Shaping a nanobody against a DUF6894 protein

A glutamate sits on a helix of our target, the DUF6894 domain-containing protein from Methylobacterium, and two tyrosines and an arginine from the starting nanobody converge on it. The site spreads from that helix across neighbouring strands and a loop.

Here is the target: MPRFFFSVHNGRSELDTEGTELTSHHAARLAAVHMAGELLRDEAYQPMHGDAWRLEVLDETSRLVCCVEVNVSEPGTDR

And here is the starting nanobody: DVQLQASGGGSVQAGGSLRLSCVASQNKSSLLYMGWYRQVPGSQRERVALIMSGIPRYAGSVEGRFTISRDNAKNSIYLQMNNLKPEDSAVYYCRAYNEEEYWGQGTQVTVSS

Modelled complex:
Amino acid sequence: MPRFFFSVHNGRSELDTEGTELTSHHAARLAAVHMAGELLRDEAYQPMHGDAWRLEVLDETSRLVCCVEVNVSEPGTDR
Amino acid sequence: DVQLQASGGGSVQAGGSLRLSCVASQNKSSLLYMGWYRQVPGSQRERVALIMSGIPRYAGSVEGRFTISRDNAKNSIYLQMNNLKPEDSAVYYCRAYNEEEYWGQGTQVTVSS
């Protein structure tokens, strides 16, 4: 069963060294979204304007499977 | 298919301690995260503590008093609850995630003043 590593980058990196066995890359992408949603409920992961954090999922060969980026933008800053 | 068995609840006086345990039955899949939630009748279930990728995270109301830990060899998590207060009284639920969400049966914690 493939193993995936869910690492969070929010000013500093919180690396997943344990990994989780999931049935597929699709399952890993869905899990990434689910985990990001849980992190958004944490005040430490509430981004300030212009700040962003991301969750990166790597497979056992360190290839990027999925990246979930969260950014909060002020109106009128998008050109 | 994951089944969660929670235990360790009980009654204590304020200032006391309890240790909750949750054992996950699992054959091949590891769990992405596990944790504890609590609910008082008539209120929404609230997050108490989670371990995600080996990193513990706590609700502000319990930080410094509660410690979550995981024993991968026993496929278990624990919640050490110190300096308990009457407002900590609730049913505590174990939660786990791996492609699906799993909940254990609750265990009652009652803290008397």

All the structures and binding effects we discuss come from computation, and none from measurement. Numbering is sequential along each chain, with no antibody scheme applied.

That glutamate is the target's E38, met by the binder's Y33, Y37 and R95. Around it, the three binding loops, CDR1 to CDR3, face a mix of nonpolar and acidic side chains. Every substitution is in the binder, and each variant is compared with the best design so far, which we call the baseline.

We begin with L to R at position 32, L to E at position 50 and R to K at position 95. The binder's L32 rests against the target's F6, T20 and M35, L50 has no steady partner, and R95 forms a salt bridge with target E38. With these substitutions, the binder is predicted to grip far worse. The model cannot place it on the target with confidence. Putting a charge into a largely nonpolar patch is a plausible cause, but we cannot separate the three changes.

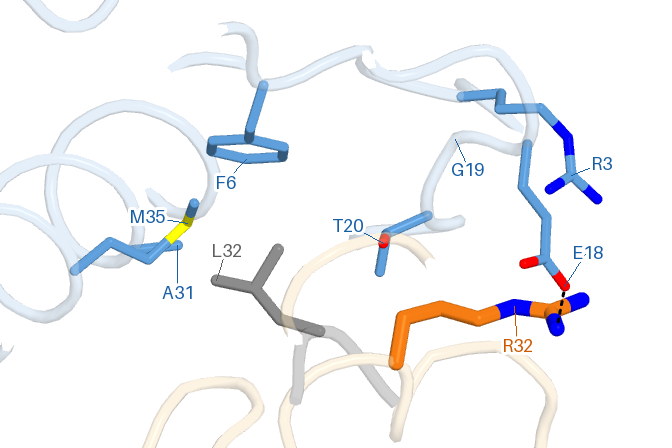
L to R at position 32 is shown near target F6, T20 and M35, with the old side chain gray, the new one orange and target residues blue. The close-ups each come from a single predicted structure, whose polar contacts are dashed; a bond that most other predictions lack is treated as absent in the text.

Next come M to Y at position 52 and Y to F at position 97. In CDR2, M52 touches the target's M35 and L39, and in CDR3, Y97 lies against its A31 and H34. It would seem that this pair leaves predicted affinity higher, and it becomes the baseline. Y52 keeps the contact with M35, and F97 keeps both partners. The binder's S53 gains a hydrogen bond to target D16, while its Y33 stops packing against H34. The hydroxyl at 97 looks dispensable, though neither substitution can claim the gain alone.

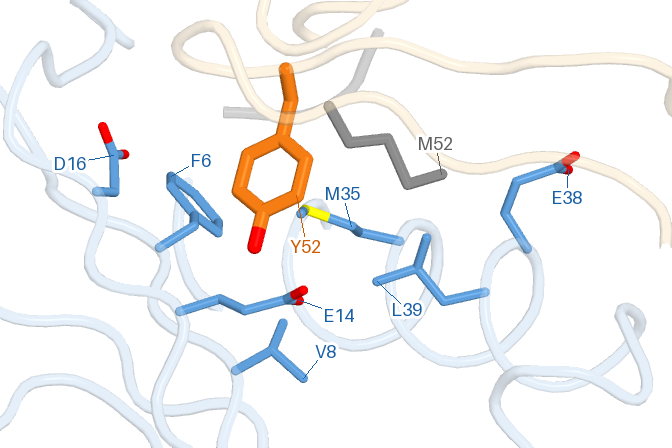
M to Y at position 52 is shown with target V8, E14, M35 and L39.

Now take Y to P at position 52 and R to K at position 57. Y52 touches target M35, while R57 pairs with target E14 and lies against L39 and Y45. Note that this combination weakens predicted affinity. Proline only grazes M35, and lysine keeps the salt bridge and Y45 but loses L39. Both replacements are smaller, so reduced coverage of nonpolar surface may be the cost.

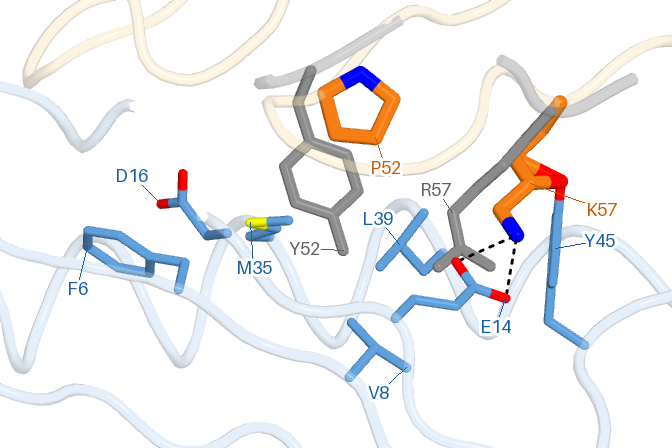
Y to P at position 52 and R to K at position 57 appear with target E14, M35, L39 and Y45.

Another variant has Y to V at position 52 and R to Y at position 95. Y52 sits on target M35, and R95 here both bridges to E38 and hydrogen-bonds to H34 on the target helix. With these in place, the binder is predicted to underperform the baseline. Valine still reaches M35, but Y95 merely brushes H34, which gains a hydrogen bond from the binder's E101. Losing the positive charge opposite E38 probably hurts, and the smaller side chain at 52 may contribute.

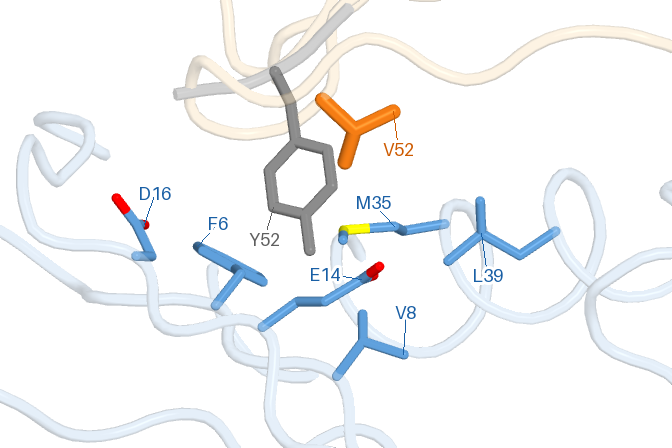
Y to V at position 52 is shown with target V8, E14 and M35.

Consider S to T at position 30, a CDR1 residue lying against the target's T20. By the model's reckoning, this variant is about as good a binder as the baseline, which stays. Threonine touches the same residue, so its extra methyl group seems to add little.

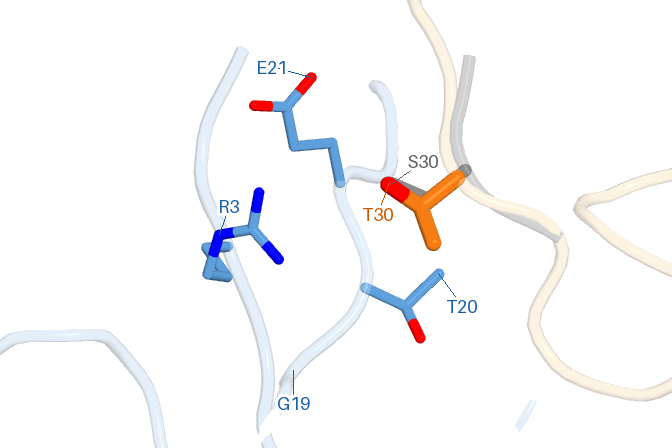
S to T at position 30 appears beside target T20 and E21.

We turn to I to H at position 55, where isoleucine leans on the target's E14. This substitution strengthens predicted binding, and we carry it forward. Histidine keeps that contact and adds a hydrogen bond to the backbone of target L15. The binder's Y52 also gains contact with target V8 and a hydrogen bond to E14. A ring that can both pack and hydrogen-bond probably suits this polar edge better than a pure hydrocarbon does.

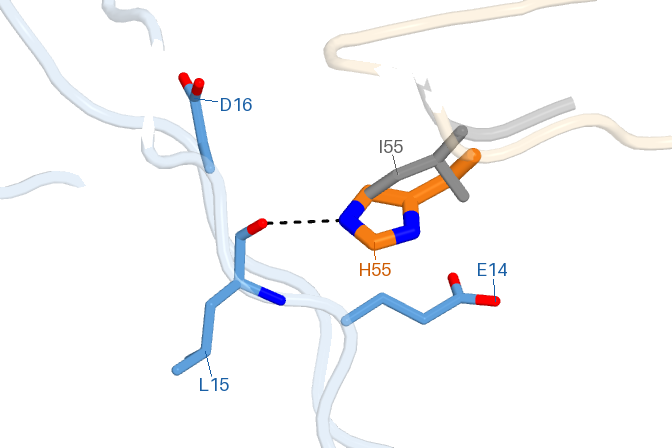
I to H at position 55 is shown with target E14, L15 and D16.

Now we have Y to F at position 33 and E to M at position 99. Y33 hydrogen-bonds to target H34 and lies along H34, M35 and E38. E99 touches target L22, T23 and A27, with hydrogen bonds to both the side chain and backbone of T23. With this pair, the binder is expected to grip worse. F33 keeps its packing and M99 retains only A27, although the binder's H55 picks up packing against target L15. The three lost hydrogen bonds are the likely cost, shared in unknown proportion between the two positions.

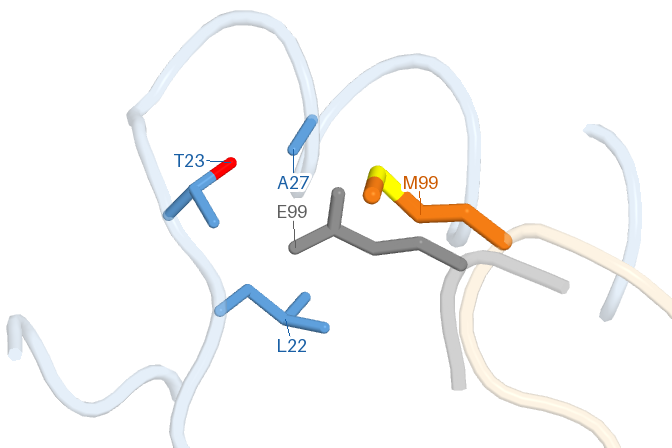
E to M at position 99 is shown with target L22, T23 and A27.

The next variant combines L to P at position 32, Y to F at position 33 and Y to R at position 52. L32 covers target F6, T20 and M35, Y33 engages target H34, M35 and E38, and Y52 meets target V8, M35 and E14. It would seem that these leave computed affinity far lower. P32 keeps the same neighbours and R52 even forms a salt bridge with E14, but F33 holds only E38. Nearby contacts shift too, with the binder's F97 losing target A31 and its E99 losing L22. Perhaps proline reshapes CDR1 while the missing hydroxyl loosens the hold on the helix.

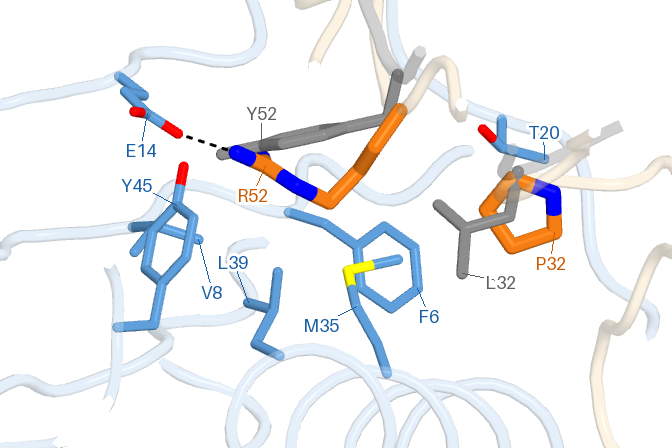
L to P at position 32 and Y to R at position 52 appear with target F6, E14, T20 and M35.

What about L to A at position 32 alone, again facing the target's F6, T20 and M35? The result to note is much weaker predicted affinity. Alanine loses F6 and only skims target T20, A31 and M35, and the binder's L50 comes away from E38. Here we can assign the effect to one position, where leucine apparently fills a space that a methyl group cannot.

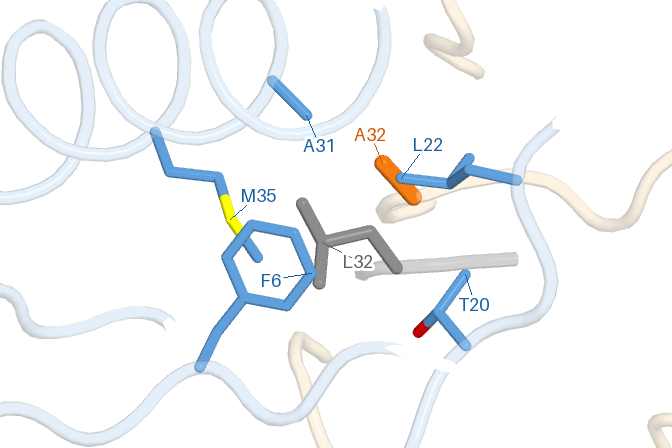
L to A at position 32 is shown with target F6, T20, A31 and M35.

Next door is L to I at position 31, where leucine just brushes target T20. With isoleucine in place, the modelled binder roughly matches the baseline, and the substitution is not kept. The contact stays marginal. A backbone hydrogen bond appears between binder S29 and target E21, with no evident benefit.

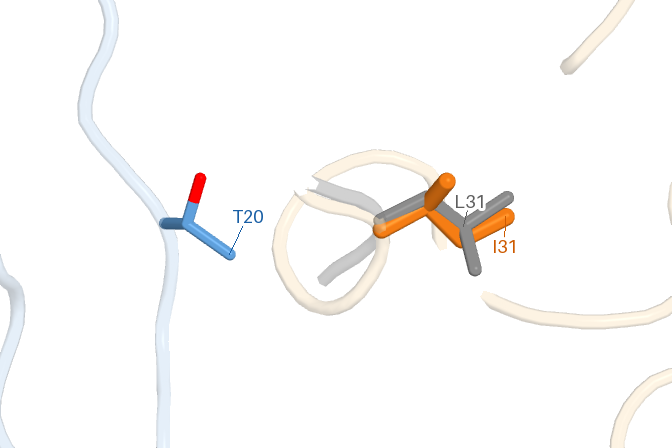
L to I at position 31 appears beside target T20.

Back in CDR2, we have H to F at position 55 and R to F at position 57. H55 touches target E14 and bonds to the L15 backbone, while R57 forms a salt bridge with E14. By the model's reckoning, this variant is a weaker binder than the baseline. Both rings find packing, F55 on target E14 and L15, and F57 on L39 and Y45. But the hydrogen bond and salt bridge disappear, as do the links from binder Y52 to E14 and binder R47 to E38. Nonpolar contact seems a poor exchange for polar pairing on this acidic surface.

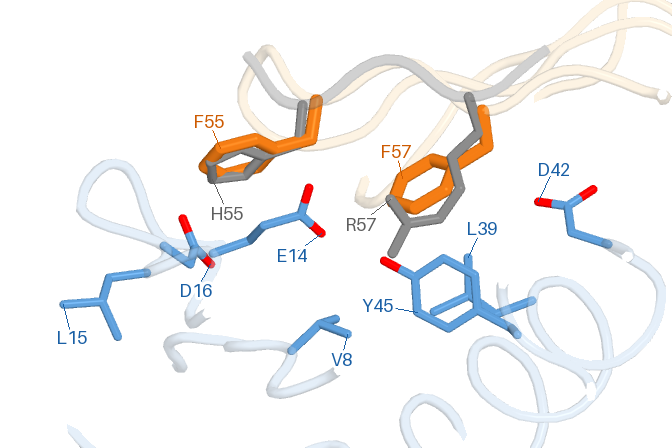
H to F at position 55 and R to F at position 57 appear with target E14, L15, L39 and Y45.

Then comes E to G at position 100, a CDR3 residue with no lasting contact. This substitution leaves predicted binding essentially as is, and the baseline stands. Glycine finds no partner either, which suggests the position lies outside the working interface.

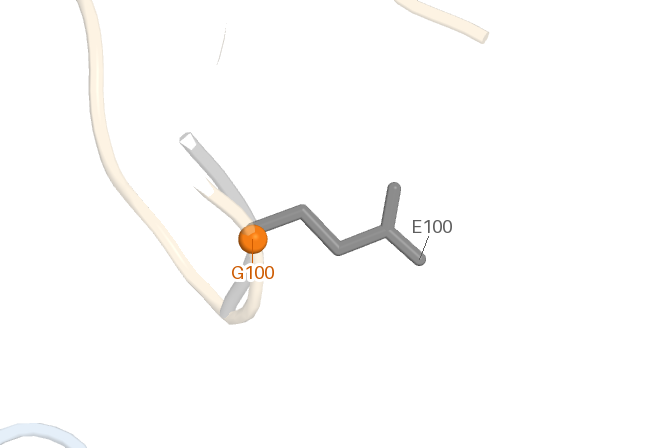
E to G at position 100 is shown with no target residue close enough to draw.

We return to the leucine on the target's F6, T20 and M35 with L to F at position 32. With phenylalanine, the binder is predicted to grip worse. The ring keeps all three partners and adds target A31, so the contacts alone do not explain the loss. Taken with alanine, this suggests a space whose size and shape suit leucine.

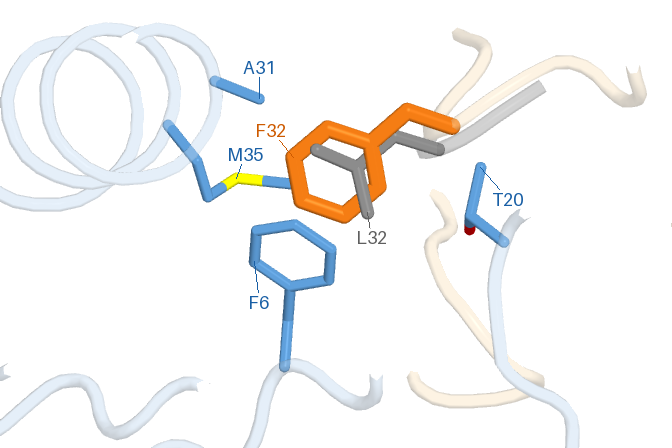
L to F at position 32 is shown with target F6, T20, A31 and M35.

Now take E to D at position 101, where glutamate has no steady hold on the target. It would seem that this leaves predicted affinity about where it was, so the baseline stays. Aspartate keeps the charge and likewise makes no regular contact.

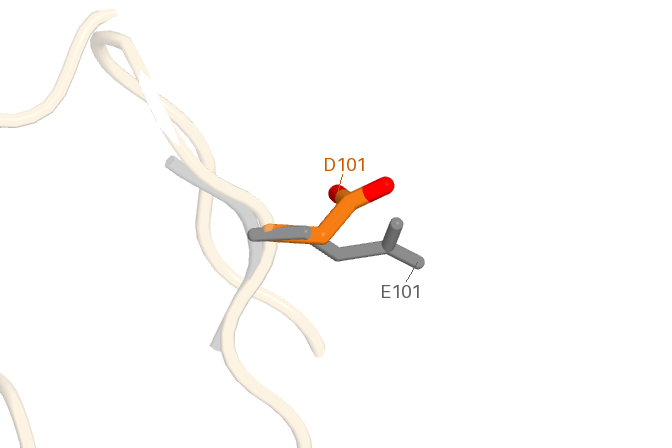
E to D at position 101 is shown with no target residue near enough to include.

Next is G to D at position 54, where glycine lightly touches target E18. Note that predicted affinity is about the same, and we keep glycine. Aspartate only grazes target L15, so its charge probably sits too far out to matter.

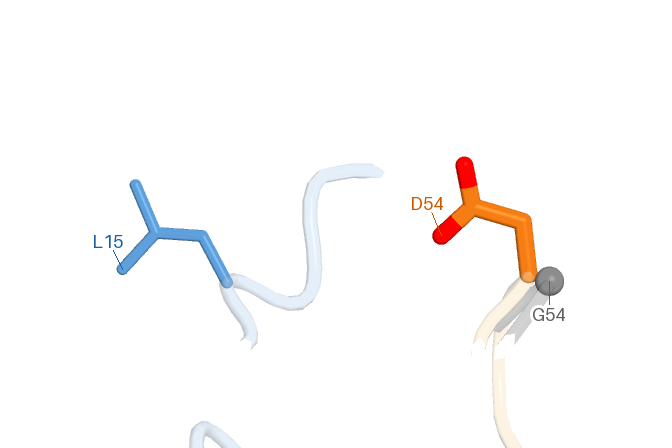
G to D at position 54 appears near target L15.

Another variant brings Y to R at position 33, R to L at position 57 and F to S at position 97. Y33 engages target H34, M35 and E38, R57 pairs with target E14, and F97 covers target A31 and H34. With these in place, the binder is predicted to fall far short of the baseline. No reliable bound arrangement emerges, so we have no new contacts to read. Removing two rings and a salt bridge at once plausibly undermines all three loops.

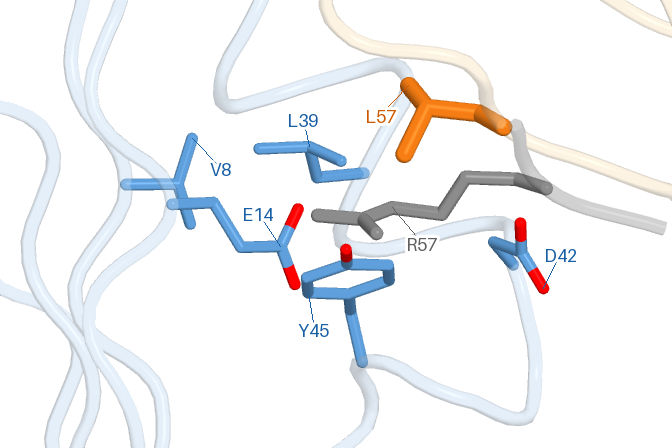
R to L at position 57 is shown with target E14, L39 and Y45.

In CDR1, we now combine K to L at position 28, S to T at position 30 and L to I at position 31. K28 has no stable contact, S30 skims target T20 and E21, and L31 skims T20. By the model's reckoning, this variant is a stronger binder, and it becomes the baseline. The three side chains remain just as peripheral, while binder S29 gains its backbone hydrogen bond to target E21. That bond also appeared with isoleucine alone, without a gain, so the contacts leave this result unexplained. Since the substitutions at 30 and 31 were each neutral earlier, either L28 or the combination may be responsible.

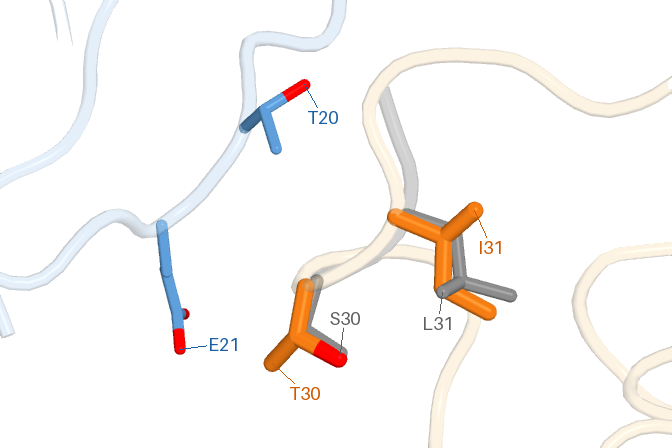
S to T at position 30 and L to I at position 31 appear with target T20 and E21.

Consider S to K at position 29, I to P at position 31 and F to W at position 97. S29 makes that backbone bond to target E21, I31 brushes target T20, and F97 rests on target A31 and H34. These substitutions weaken predicted binding. K29 touches target M1 but loses the bond, and P31 remains marginal. W97 keeps its packing and adds a hydrogen bond to H34, yet binder Y33 loses target M35 and binder E99 loses A27. The larger ring may displace its neighbours, or the altered CDR1 may sit less well.

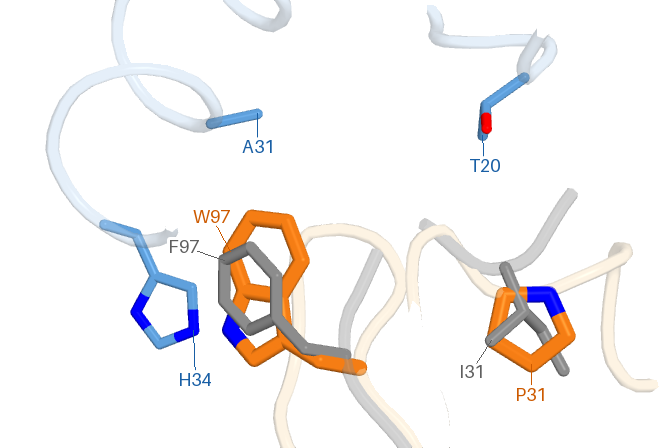
F to W at position 97 and I to P at position 31 appear with target T20, A31 and H34.

Our best design therefore carries L28, T30, I31, Y52, H55 and F97. It is predicted to bind far better than the start, with a confidently modelled interface.

Here is its sequence: DVQLQASGGGSVQAGGSLRLSCVASQNLSTILYMGWYRQVPGSQRERVALIYSGHPRYAGSVEGRFTISRDNAKNSIYLQMNNLKPEDSAVYYCRAFNEEEYWGQGTQVTVSS

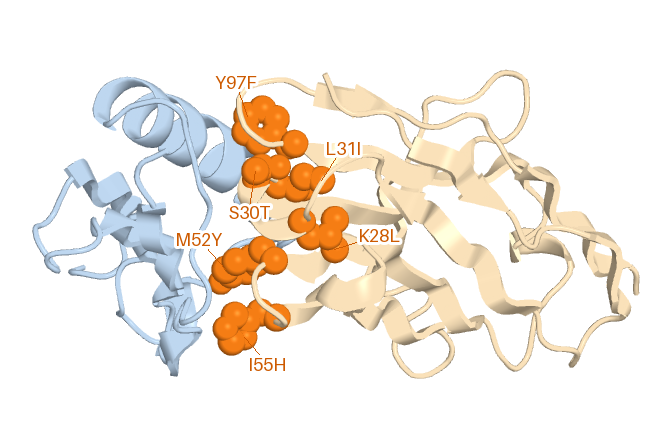
The whole final complex shows the target in pale blue and the binder in pale orange, with side chains that differ from the start as orange spheres.

So what does this target want? The predictions favor leucine at binder position 32, fitted against target F6, T20 and M35, with aromatic rings nearby: Y33 along the helix and bonded to H34, Y52 over V8 and M35, and F97 on A31 and H34. Around these they favor polar partners. The binder's R47, R95 and Y37 meet target E38, its R57 and Y52 meet E14, its H55 bonds to the L15 backbone, and its E99 bonds to T23. The evidence is most direct for positions 32 and 55, while the rest comes from combined substitutions or modelled contacts alone.

Binder positions 54, 100 and 101 tolerate the substitutions tried, and L28, T30 and I31 are favored as a set. The predictions argue against shrinking or enlarging the leucine at 32, and against trading salt bridges and hydrogen bonds for nonpolar contact. Every variant that puts proline into a loop also fares worse, though always alongside other substitutions.